# Replacements in a minibinder against a bacterial NAD(P)H-dependent oxidoreductase

The starting design was a 64-residue helical minibinder that sat against a helical stretch and adjoining loop of its target, a bacterial NAD(P)H-dependent oxidoreductase.

Target sequence: MNKKDELIKAYNFRFACKEFDKEKKISDDDFNFILETGRLSPSSFGWEPWKFVVVQNMDLREKLKEFSWGAQKQLPTASHFVLLMVRKSSGTKAGSDYLKYMAKDVEKLPQEVIDGKMKFYKKFQESDFDLTDDRKLFDWAGKQVYIPLANMMTAAAFIGIDSCPMEGFDREKIEEILSKEGIIDTNEFGLAVMVAFGYRSPNAEIFPKTRQPIDKVVEWIK

Starting design: MTKIQFLIREMVSYFLDRDNPEEDVEKIEEYIEKHGIKEFMKVFNDDKKMEELAKKLGVEYNLS

Modelled complex:
């Protein structure tokens, strides 16, 4: 089987796994591999406006479950449960301390180049994408985190690990819990999406994958 | 070309007139080669100085 066939097999293996086998845990080596594929994901301007919060504390999972209508079986059964948080406008506005850290310490740019990148990004942010309020900036950062979401789910499937992405939660209630528990500064981060990882329950319902025909989703301009 | 040089080219190009950006970028790159990146970035980061340089080089530079 060539590499393309192996990768397509992973996409067909992957499905929204609603219930996992509680007796099967992902090894540290395999889960670290999954996280690495998330960490290496691209983002607009290279800003990486995300934090992956891995919730292994079962008491915390139970608290989250009350406000996660779309994760009822995933929360108690998943081997690993990940909150994909994104930085709020305090971190993603041009000139923020976070962006200065990224440009200086991660990208290692000279200060004059950093100032130029911020000028460029400010114009992009305010004009090209009209990211002029906190909600628009949050939603923009949310678009970024779906890249590592997809990469981690695909990487998991490639090595035989199931996953489920989830949006069925009350964001405000979940963030309130995270703040009260001291897990993350919810003035700096908001919840964009959840993802669970594990091995499917023997009782898991698996349906044939359905997708639109390719000519409904691809438009060629020759 | 270094990664920093690519970034500078990208930043400069963003603010140039679309009609002939490649020729205008070359004029600015010649200035950078002569004066250095640090000195150019000081000009680029000051809108008035950058507008004056653009006029001197015959380059259309748009802040709006």
């Amino acid at each position: 089987m060539n590499k393309k066939d192996e990768l397509i097999k992973a996409y067909n293996f992957r499905f929204a796994c609603k219930e996992f086998d509680k007796e099967k845990k992902i090894s540290d080596d395999d889960f670290n591999f999954i996280l690495e594929t998330g960490r290496l994901s691209p983002s607009s301007f290279g800003w990486e406006p995300w934090k992956f919060v891995v919730v292994q504390n079962m008491d915390l999972r139970e608290k989250l479950k009350e406000f996660s209508w779309g994760a009822q079986k995933q929360l108690p059964t998943a081997s690993h449960f990940v909150l994909l948080m994104v930085r709020k406008s305090s971190g993603t506005k041009a000139g923020s301390d976070y962006l200065k850290y990224m440009a200086k310490d991660v990208e290692k740019l000279p200060q004059e180049v950093i100032d130029g990148k911020m000028k460029f990004y400010k114009k992009f942010q305010e004009s090209d994408f009209d990211l002029t309020d906190d909600r628009k900036l949050f939603d923009w950062a949310g678009k970024q985190v779906y890249i590592p979401l997809a990469n981690m789910m695909t990487a998991a499937a490639f090595i035989g690990i199931d996953s489920c992405p989830m949006e069925g939660f009350d964001r405000e209630k979940i963030e309130e819990i995270l703040s009260k528990e001291g897990i993350i500064d919810t003035n700096e981060f908001g919840l964009a999406v959840m993802v669970a990882f594990g091995y499917r329950s023997p009782n898991a319902e698996i349906f044939p994958k359905t997708r639109q025909p390719i000519d409904k989703v691809v438009e060629w301009i020759k | 070309m270094t990664k920093i040089q690519f970034l500078i080219r990208e930043m400069v190009s963003y603010f140039l007139d679309r009609d002939n950006p490649e020729e205008d970028v070359e004029k600015i790159e010649e200035y950078i080669e002569k004066h250095g990146i640090k000195e150019f970035m000081k000009v680029f980061n000051d809108d008035k100085k950058m507008e004056e340089l653009a006029k001197k080089l015959g380059v259309e530079y748009n802040l709006s």

Binder helices 1 and 3 supplied most of the interface, with further contacts from helix 4 and the C-terminal loop, at a site between target L109 and D128. All structures and binding changes were computed, not measured. Each mutant was made from and compared with the working design, the best binder up to that point.

## E29D/I37K/L63A

The E29D/I37K/L63A mutant was a predicted regression from the starting design. Binder position 29 made no steady target contact with either side chain, while I37K lost a marginal contact with target V113 and L63A one with target K119. Binder I8 gained packing on target V113, but binder Y14 lost its hydrogen bond to the target F124 backbone. No single replacement could be blamed.

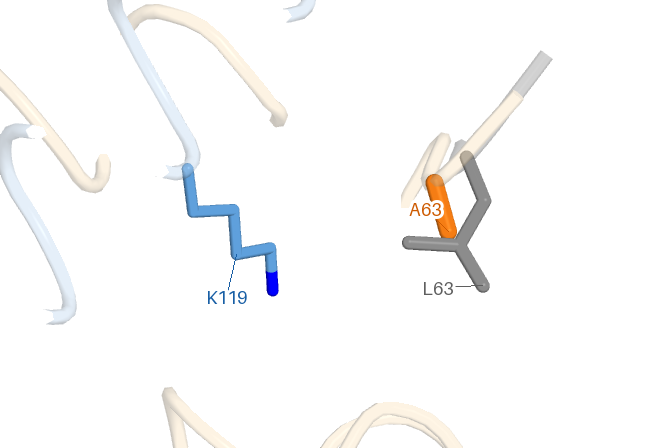
L63A near target K119, with the old side chain in gray, the new one in orange and the target residue in blue. Throughout, dashed lines are the polar contacts of just the one model drawn; the text goes by what most predictions agree on, which may be fewer bonds.

## M11D/K38H/M41V

With M11D/K38H/M41V, the result was a far looser predicted binder than the working design. Binder M11 had packed against target G116, K117 and F120, binder K38 against target E112, and binder M41 against target E112 and V113. The mutant could not be placed reliably. Putting a carboxylate into nonpolar packing at position 11 may have been costly, but that replacement was not isolated.

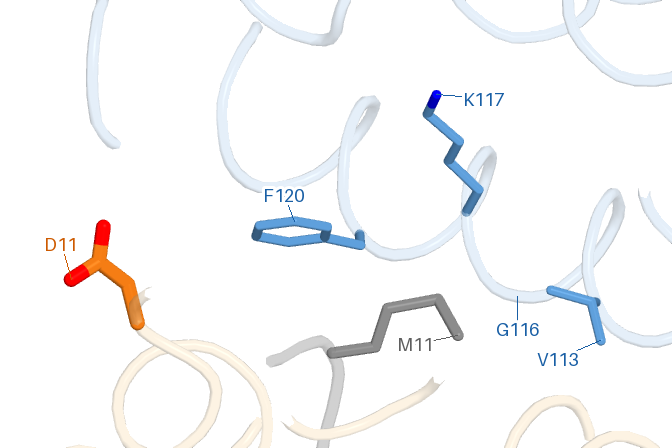
M11D laid onto the earlier design's pose, with target V113, G116, K117 and F120.

## N45Y

When N45Y was introduced into binder helix 3, predicted binding weakened. The asparagine had hydrogen-bonded to the backbone of target E112 and G116 and rested against target D115. The mutant's placement was uncertain, but a bulky ring probably could not reproduce the bonds of a small amide so near the target backbone.

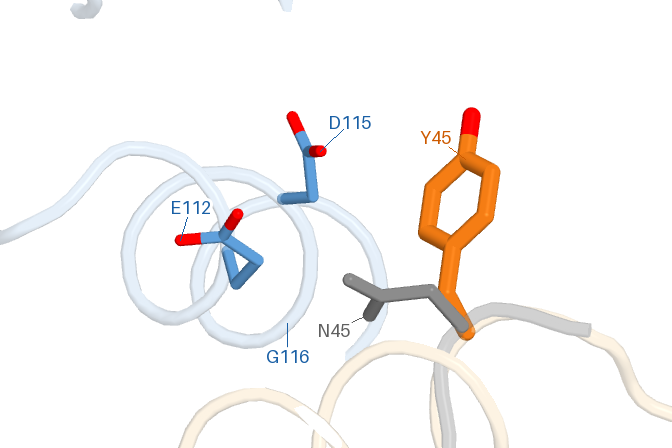
N45Y with target E112, D115 and G116.

## D47I

Within binder helix 4, D47I decreased predicted affinity. The aspartate had formed a salt bridge with target K119, and no dependable binding geometry emerged for the mutant. Isoleucine has no charge to pair with lysine, which likely explained the loss.

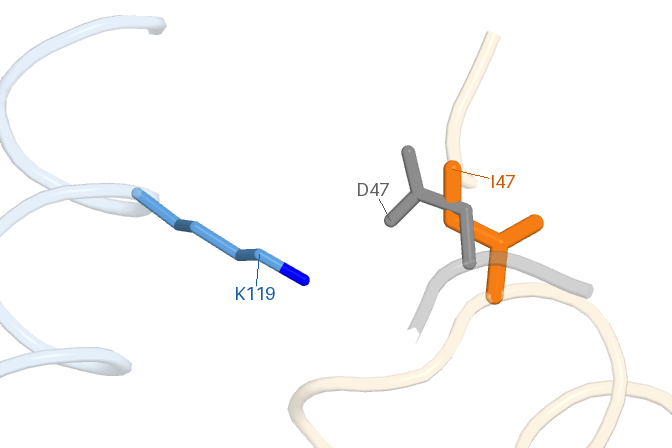
D47I with target K119.

## F44E

F44E was expected to weaken the complex greatly. From helix 3, binder F44 had lain against target G116 and K119, and its backbone had hydrogen-bonded to that lysine. The mutant had no reliable placement. Glycine leaves an open patch on a helix that a ring can cover, and glutamate was presumably a poor substitute despite the positive charge nearby.

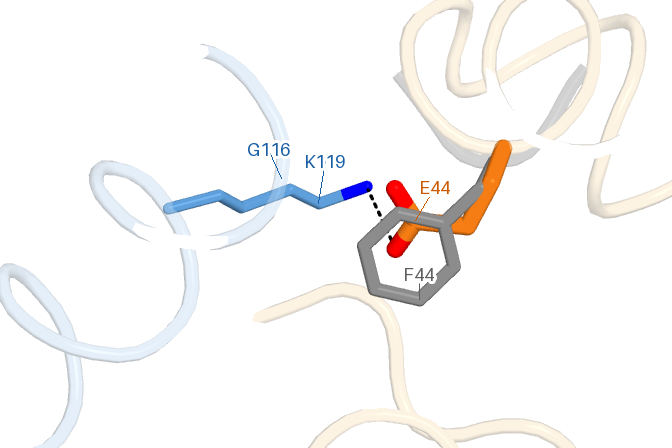
F44E with target G116 and K119.

## M41R/Y61R/S64M

In the prediction, M41R/Y61R/S64M came out far behind the working design. Binder M41 had packed against target E112 and V113, while binder Y61 and the S64 backbone had hydrogen-bonded to target K119 and K123, respectively. How the mutant would sit was unresolved. A charge beside target V113 or loss of the tyrosine's bond could have contributed, but the effects were not separable.

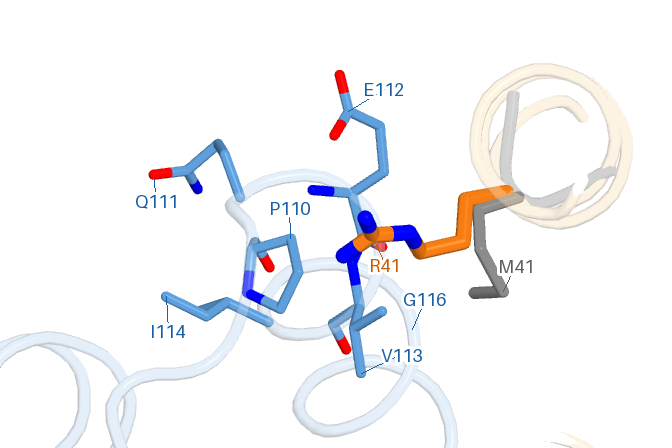
M41R laid onto the earlier design's pose, with target residues including E112, V113 and G116.

## I4K

The I4K mutant was a large predicted regression. In helix 1, binder I4 had rested on P110 in the target loop, and with lysine there the binder could not be positioned confidently. The nonpolar proline ring probably needed a hydrophobic partner.

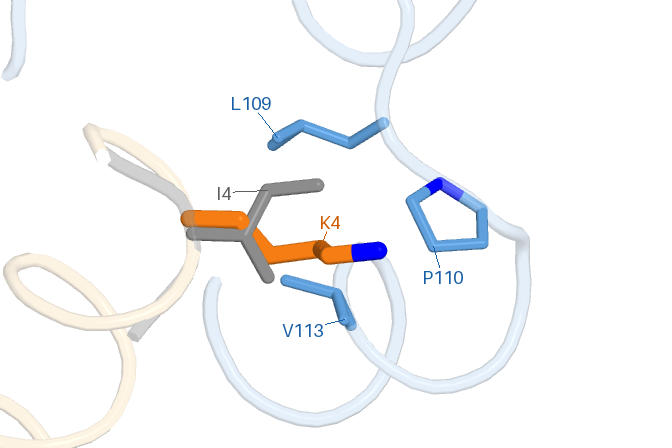
I4K with target L109, P110 and V113.

## P21L

With P21L, the result was a tighter predicted binder, which replaced the starting sequence as the working design. Neither proline nor leucine at this site in binder helix 2 touched the target steadily, so the contacts did not explain the gain. Leucine generally favors helices more than proline does, making an effect on the binder's fold possible.

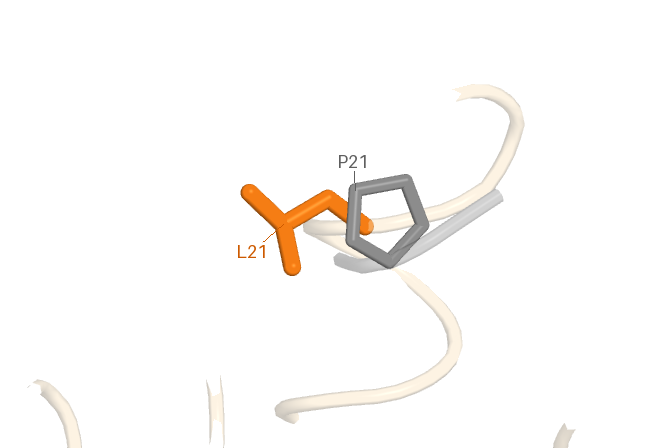
P21L, with no target residue close enough to be drawn.

## S64N

When S64N was introduced, predicted binding was essentially unchanged, and serine was retained. In this background, both residues only grazed target K123 from the binder's C-terminus. Exchanging small polar side chains at so peripheral a site apparently mattered little.

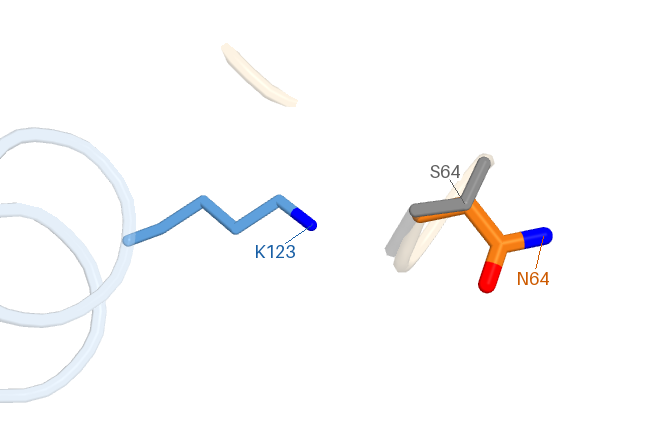
S64N with target K123.

## M11A

Within binder helix 1, M11A decreased predicted affinity. Methionine had spanned target G116, K117 and F120, whereas alanine reached only F120. A methyl group was probably too small to fill this part of the interface.

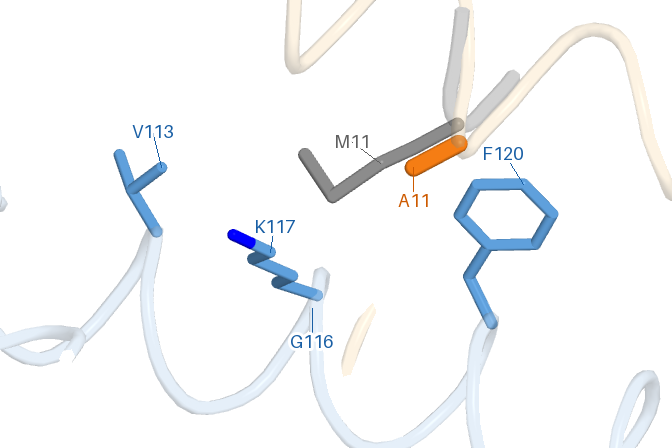
M11A with target V113, G116, K117 and F120.

## M11I

M11I was expected to strengthen the complex and joined P21L in the working design. Isoleucine kept the packing against target G116, K117 and F120. Binder I8 also gained packing on target V113, although the binder L63 backbone lost a hydrogen bond to target K123. Isoleucine may have suited the site by supplying the nonpolar bulk that alanine and aspartate lacked, with less flexibility than methionine.

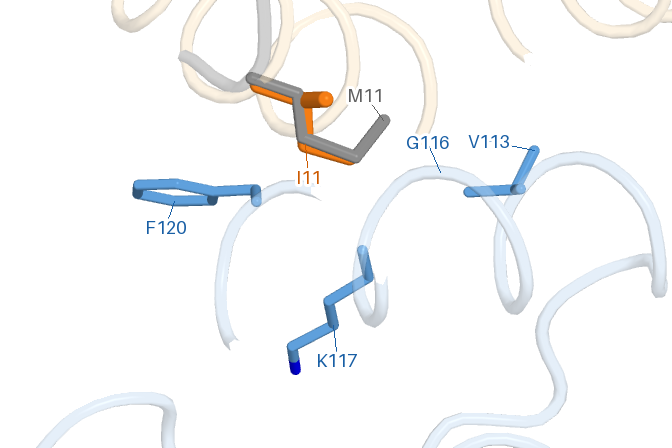
M11I with target V113, G116, K117 and F120.

## Y14R

Y14R came out behind the working design in predicted binding. The tyrosine, in binder helix 1, had packed against target F120, K123 and D128 and hydrogen-bonded to target D128 and the F124 backbone. Arginine still lay against target F120 and K123 and formed a salt bridge with target D128, and the binder L63 backbone regained its bond to target K123. These gains were apparently outweighed by losing the tyrosine's hydrogen bonds and placing a positive charge beside target K123.

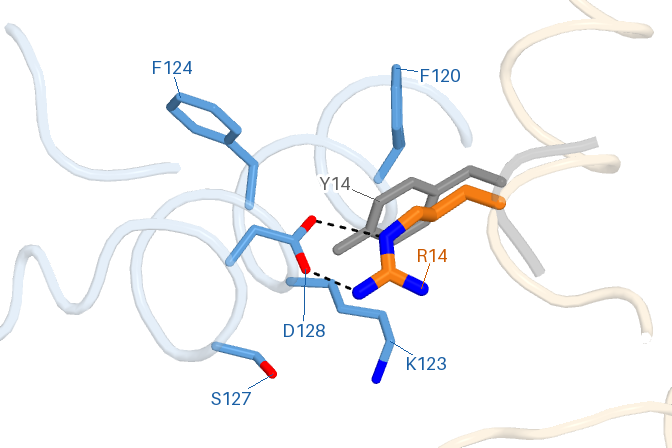
Y14R with target F120, K123, F124, S127 and D128.

## M41Y

The M41Y mutant was a large predicted regression from the working design. Methionine had fitted against target E112 and V113 from binder helix 3, and tyrosine yielded no trustworthy arrangement of the complex. Since the mutants carrying valine or arginine here had also fared badly, albeit with other replacements, the site may have required a slender, flexible, nonpolar side chain.

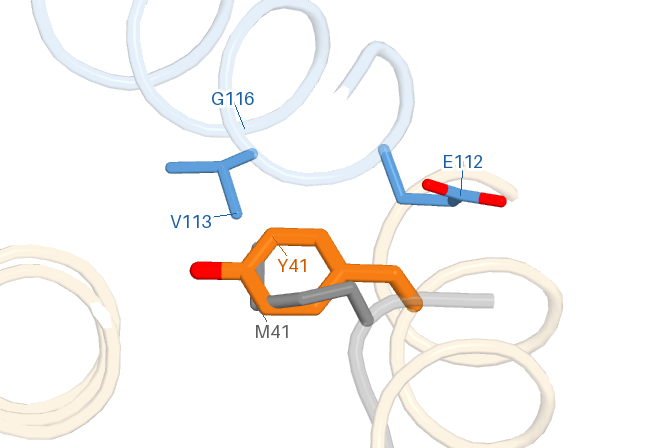
M41Y with target E112, V113 and G116.

## K38R

With K38R, the binder was predicted to be about as tight as the working design, and lysine was kept. Arginine preserved the packing of binder helix 3 against target E112 and added a salt bridge to it. The new ion pair brought no evident benefit, perhaps because water competed for both charges.

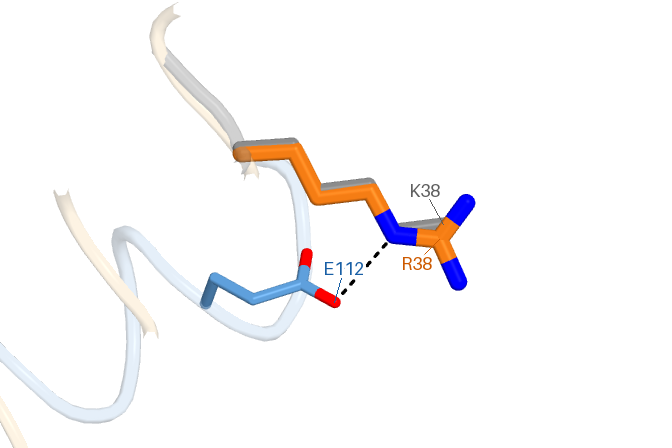
K38R with target E112.

## I4S/M41K/S64D

When I4S/M41K/S64D was introduced, predicted binding weakened sharply. Binder I4 had contacted target P110, binder M41 had contacted target E112 and V113, and the binder S64 backbone had hydrogen-bonded to target K123. The mutant's orientation could not be established. Making the two hydrophobic positions polar was a plausible cause, consistent with earlier losses at both, although their shares and that of S64D remained unknown.

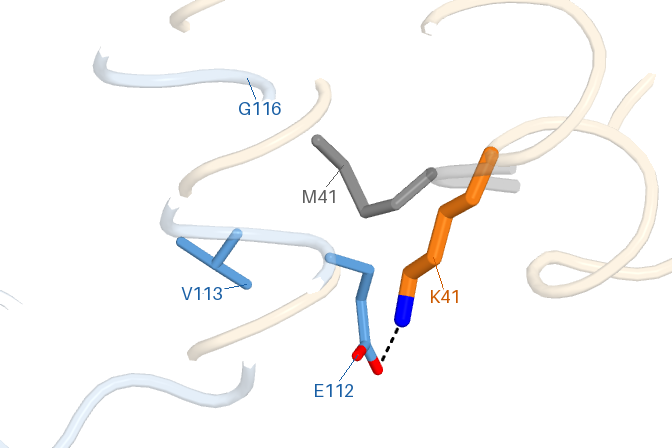
M41K with target E112, V113 and G116.

## D24S/E52K/L63P

Together, D24S/E52K/L63P increased predicted affinity, and all three replacements entered the working design. Binder positions 24 and 52, in helices 2 and 4, had no persistent target contact before or after. In the binder's terminal loop, L63 had brushed target K119 and K123, and proline brushed only the latter. The neighboring binder N62 gained a backbone hydrogen bond to target K123. Proline may have restrained the loop favorably, but its contribution was not isolated.

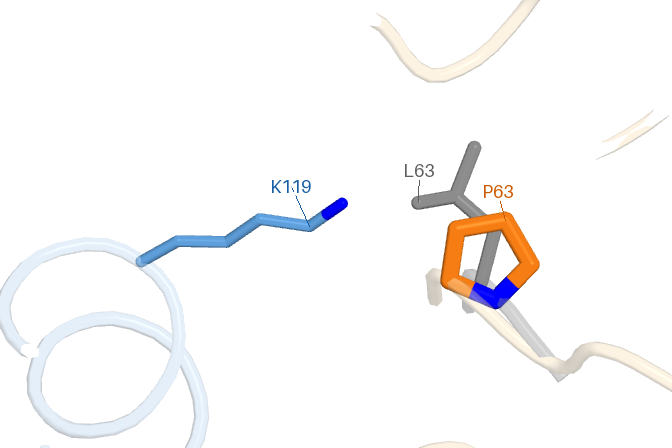
L63P with target K119.

## D17G

D17G was expected to leave the complex about as stable as before and was not carried forward. Neither residue at this binder loop position engaged the target steadily. The binder S64 backbone lost its hydrogen bond to target K123, suggesting that this bond contributed little.

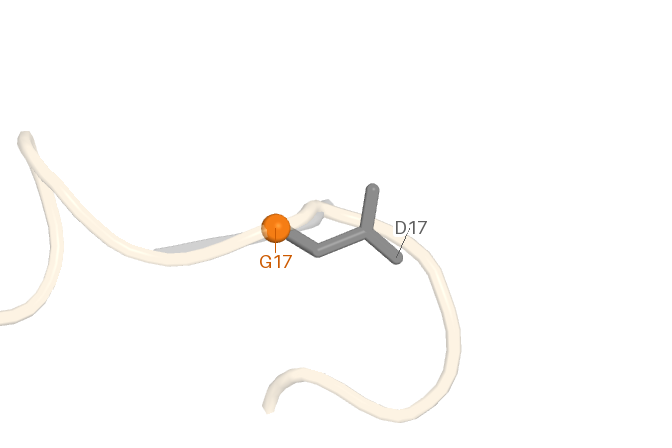
D17G, with no target residue close enough to be drawn.

## Final design: M11I/P21L/D24S/E52K/L63P

The best design carried M11I/P21L/D24S/E52K/L63P. It was predicted to bind far better than the starting design, and its interface was modelled with moderate confidence.

Final design: MTKIQFLIREIVSYFLDRDNLEESVEKIEEYIEKHGIKEFMKVFNDDKKMEKLAKKLGVEYNPS

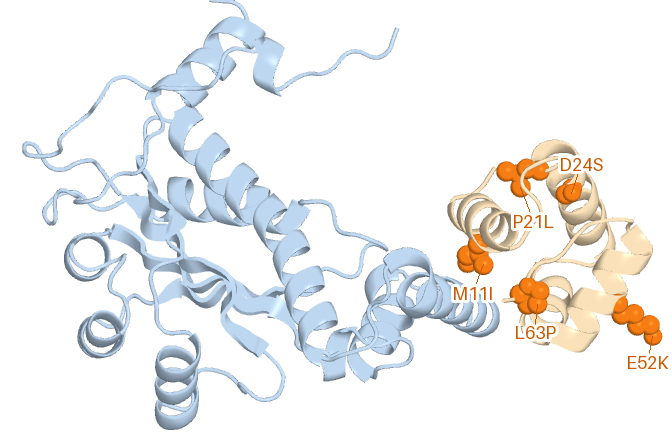
The whole final complex, with the target in pale blue, the binder in pale orange and side chains that differ from the start as orange spheres.

The predictions favored a largely hydrophobic face on binder helices 1 and 3. Binder I4, L7 and I8 covered target P110, L109 and V113, respectively, and binder F15 lay against target K119, F120 and K123. Position 11 needed nonpolar bulk against target G116, K117 and F120, with isoleucine the best residue tried. Methionine was preferred at binder position 41 and phenylalanine at 44.

Among polar contacts, the predictions favored binder Y14 bonding to target F124 and D128, the small amide of binder N45 against the target backbone, and acidic binder D47 opposite target K119. Binder position 38 accepted lysine or arginine, and position 64 serine or asparagine. Gains also came from outside the main contact face, possibly through the binder's own conformation.

The predictions argued against charged side chains at the hydrophobic positions, a very small residue at 11, tyrosine at 41 or 45, and arginine at 14 beside target K123. Neither added salt bridge produced a better predicted binder, so preserving close nonpolar packing and the hydrogen bonds of binder Y14 and N45 appeared to matter more.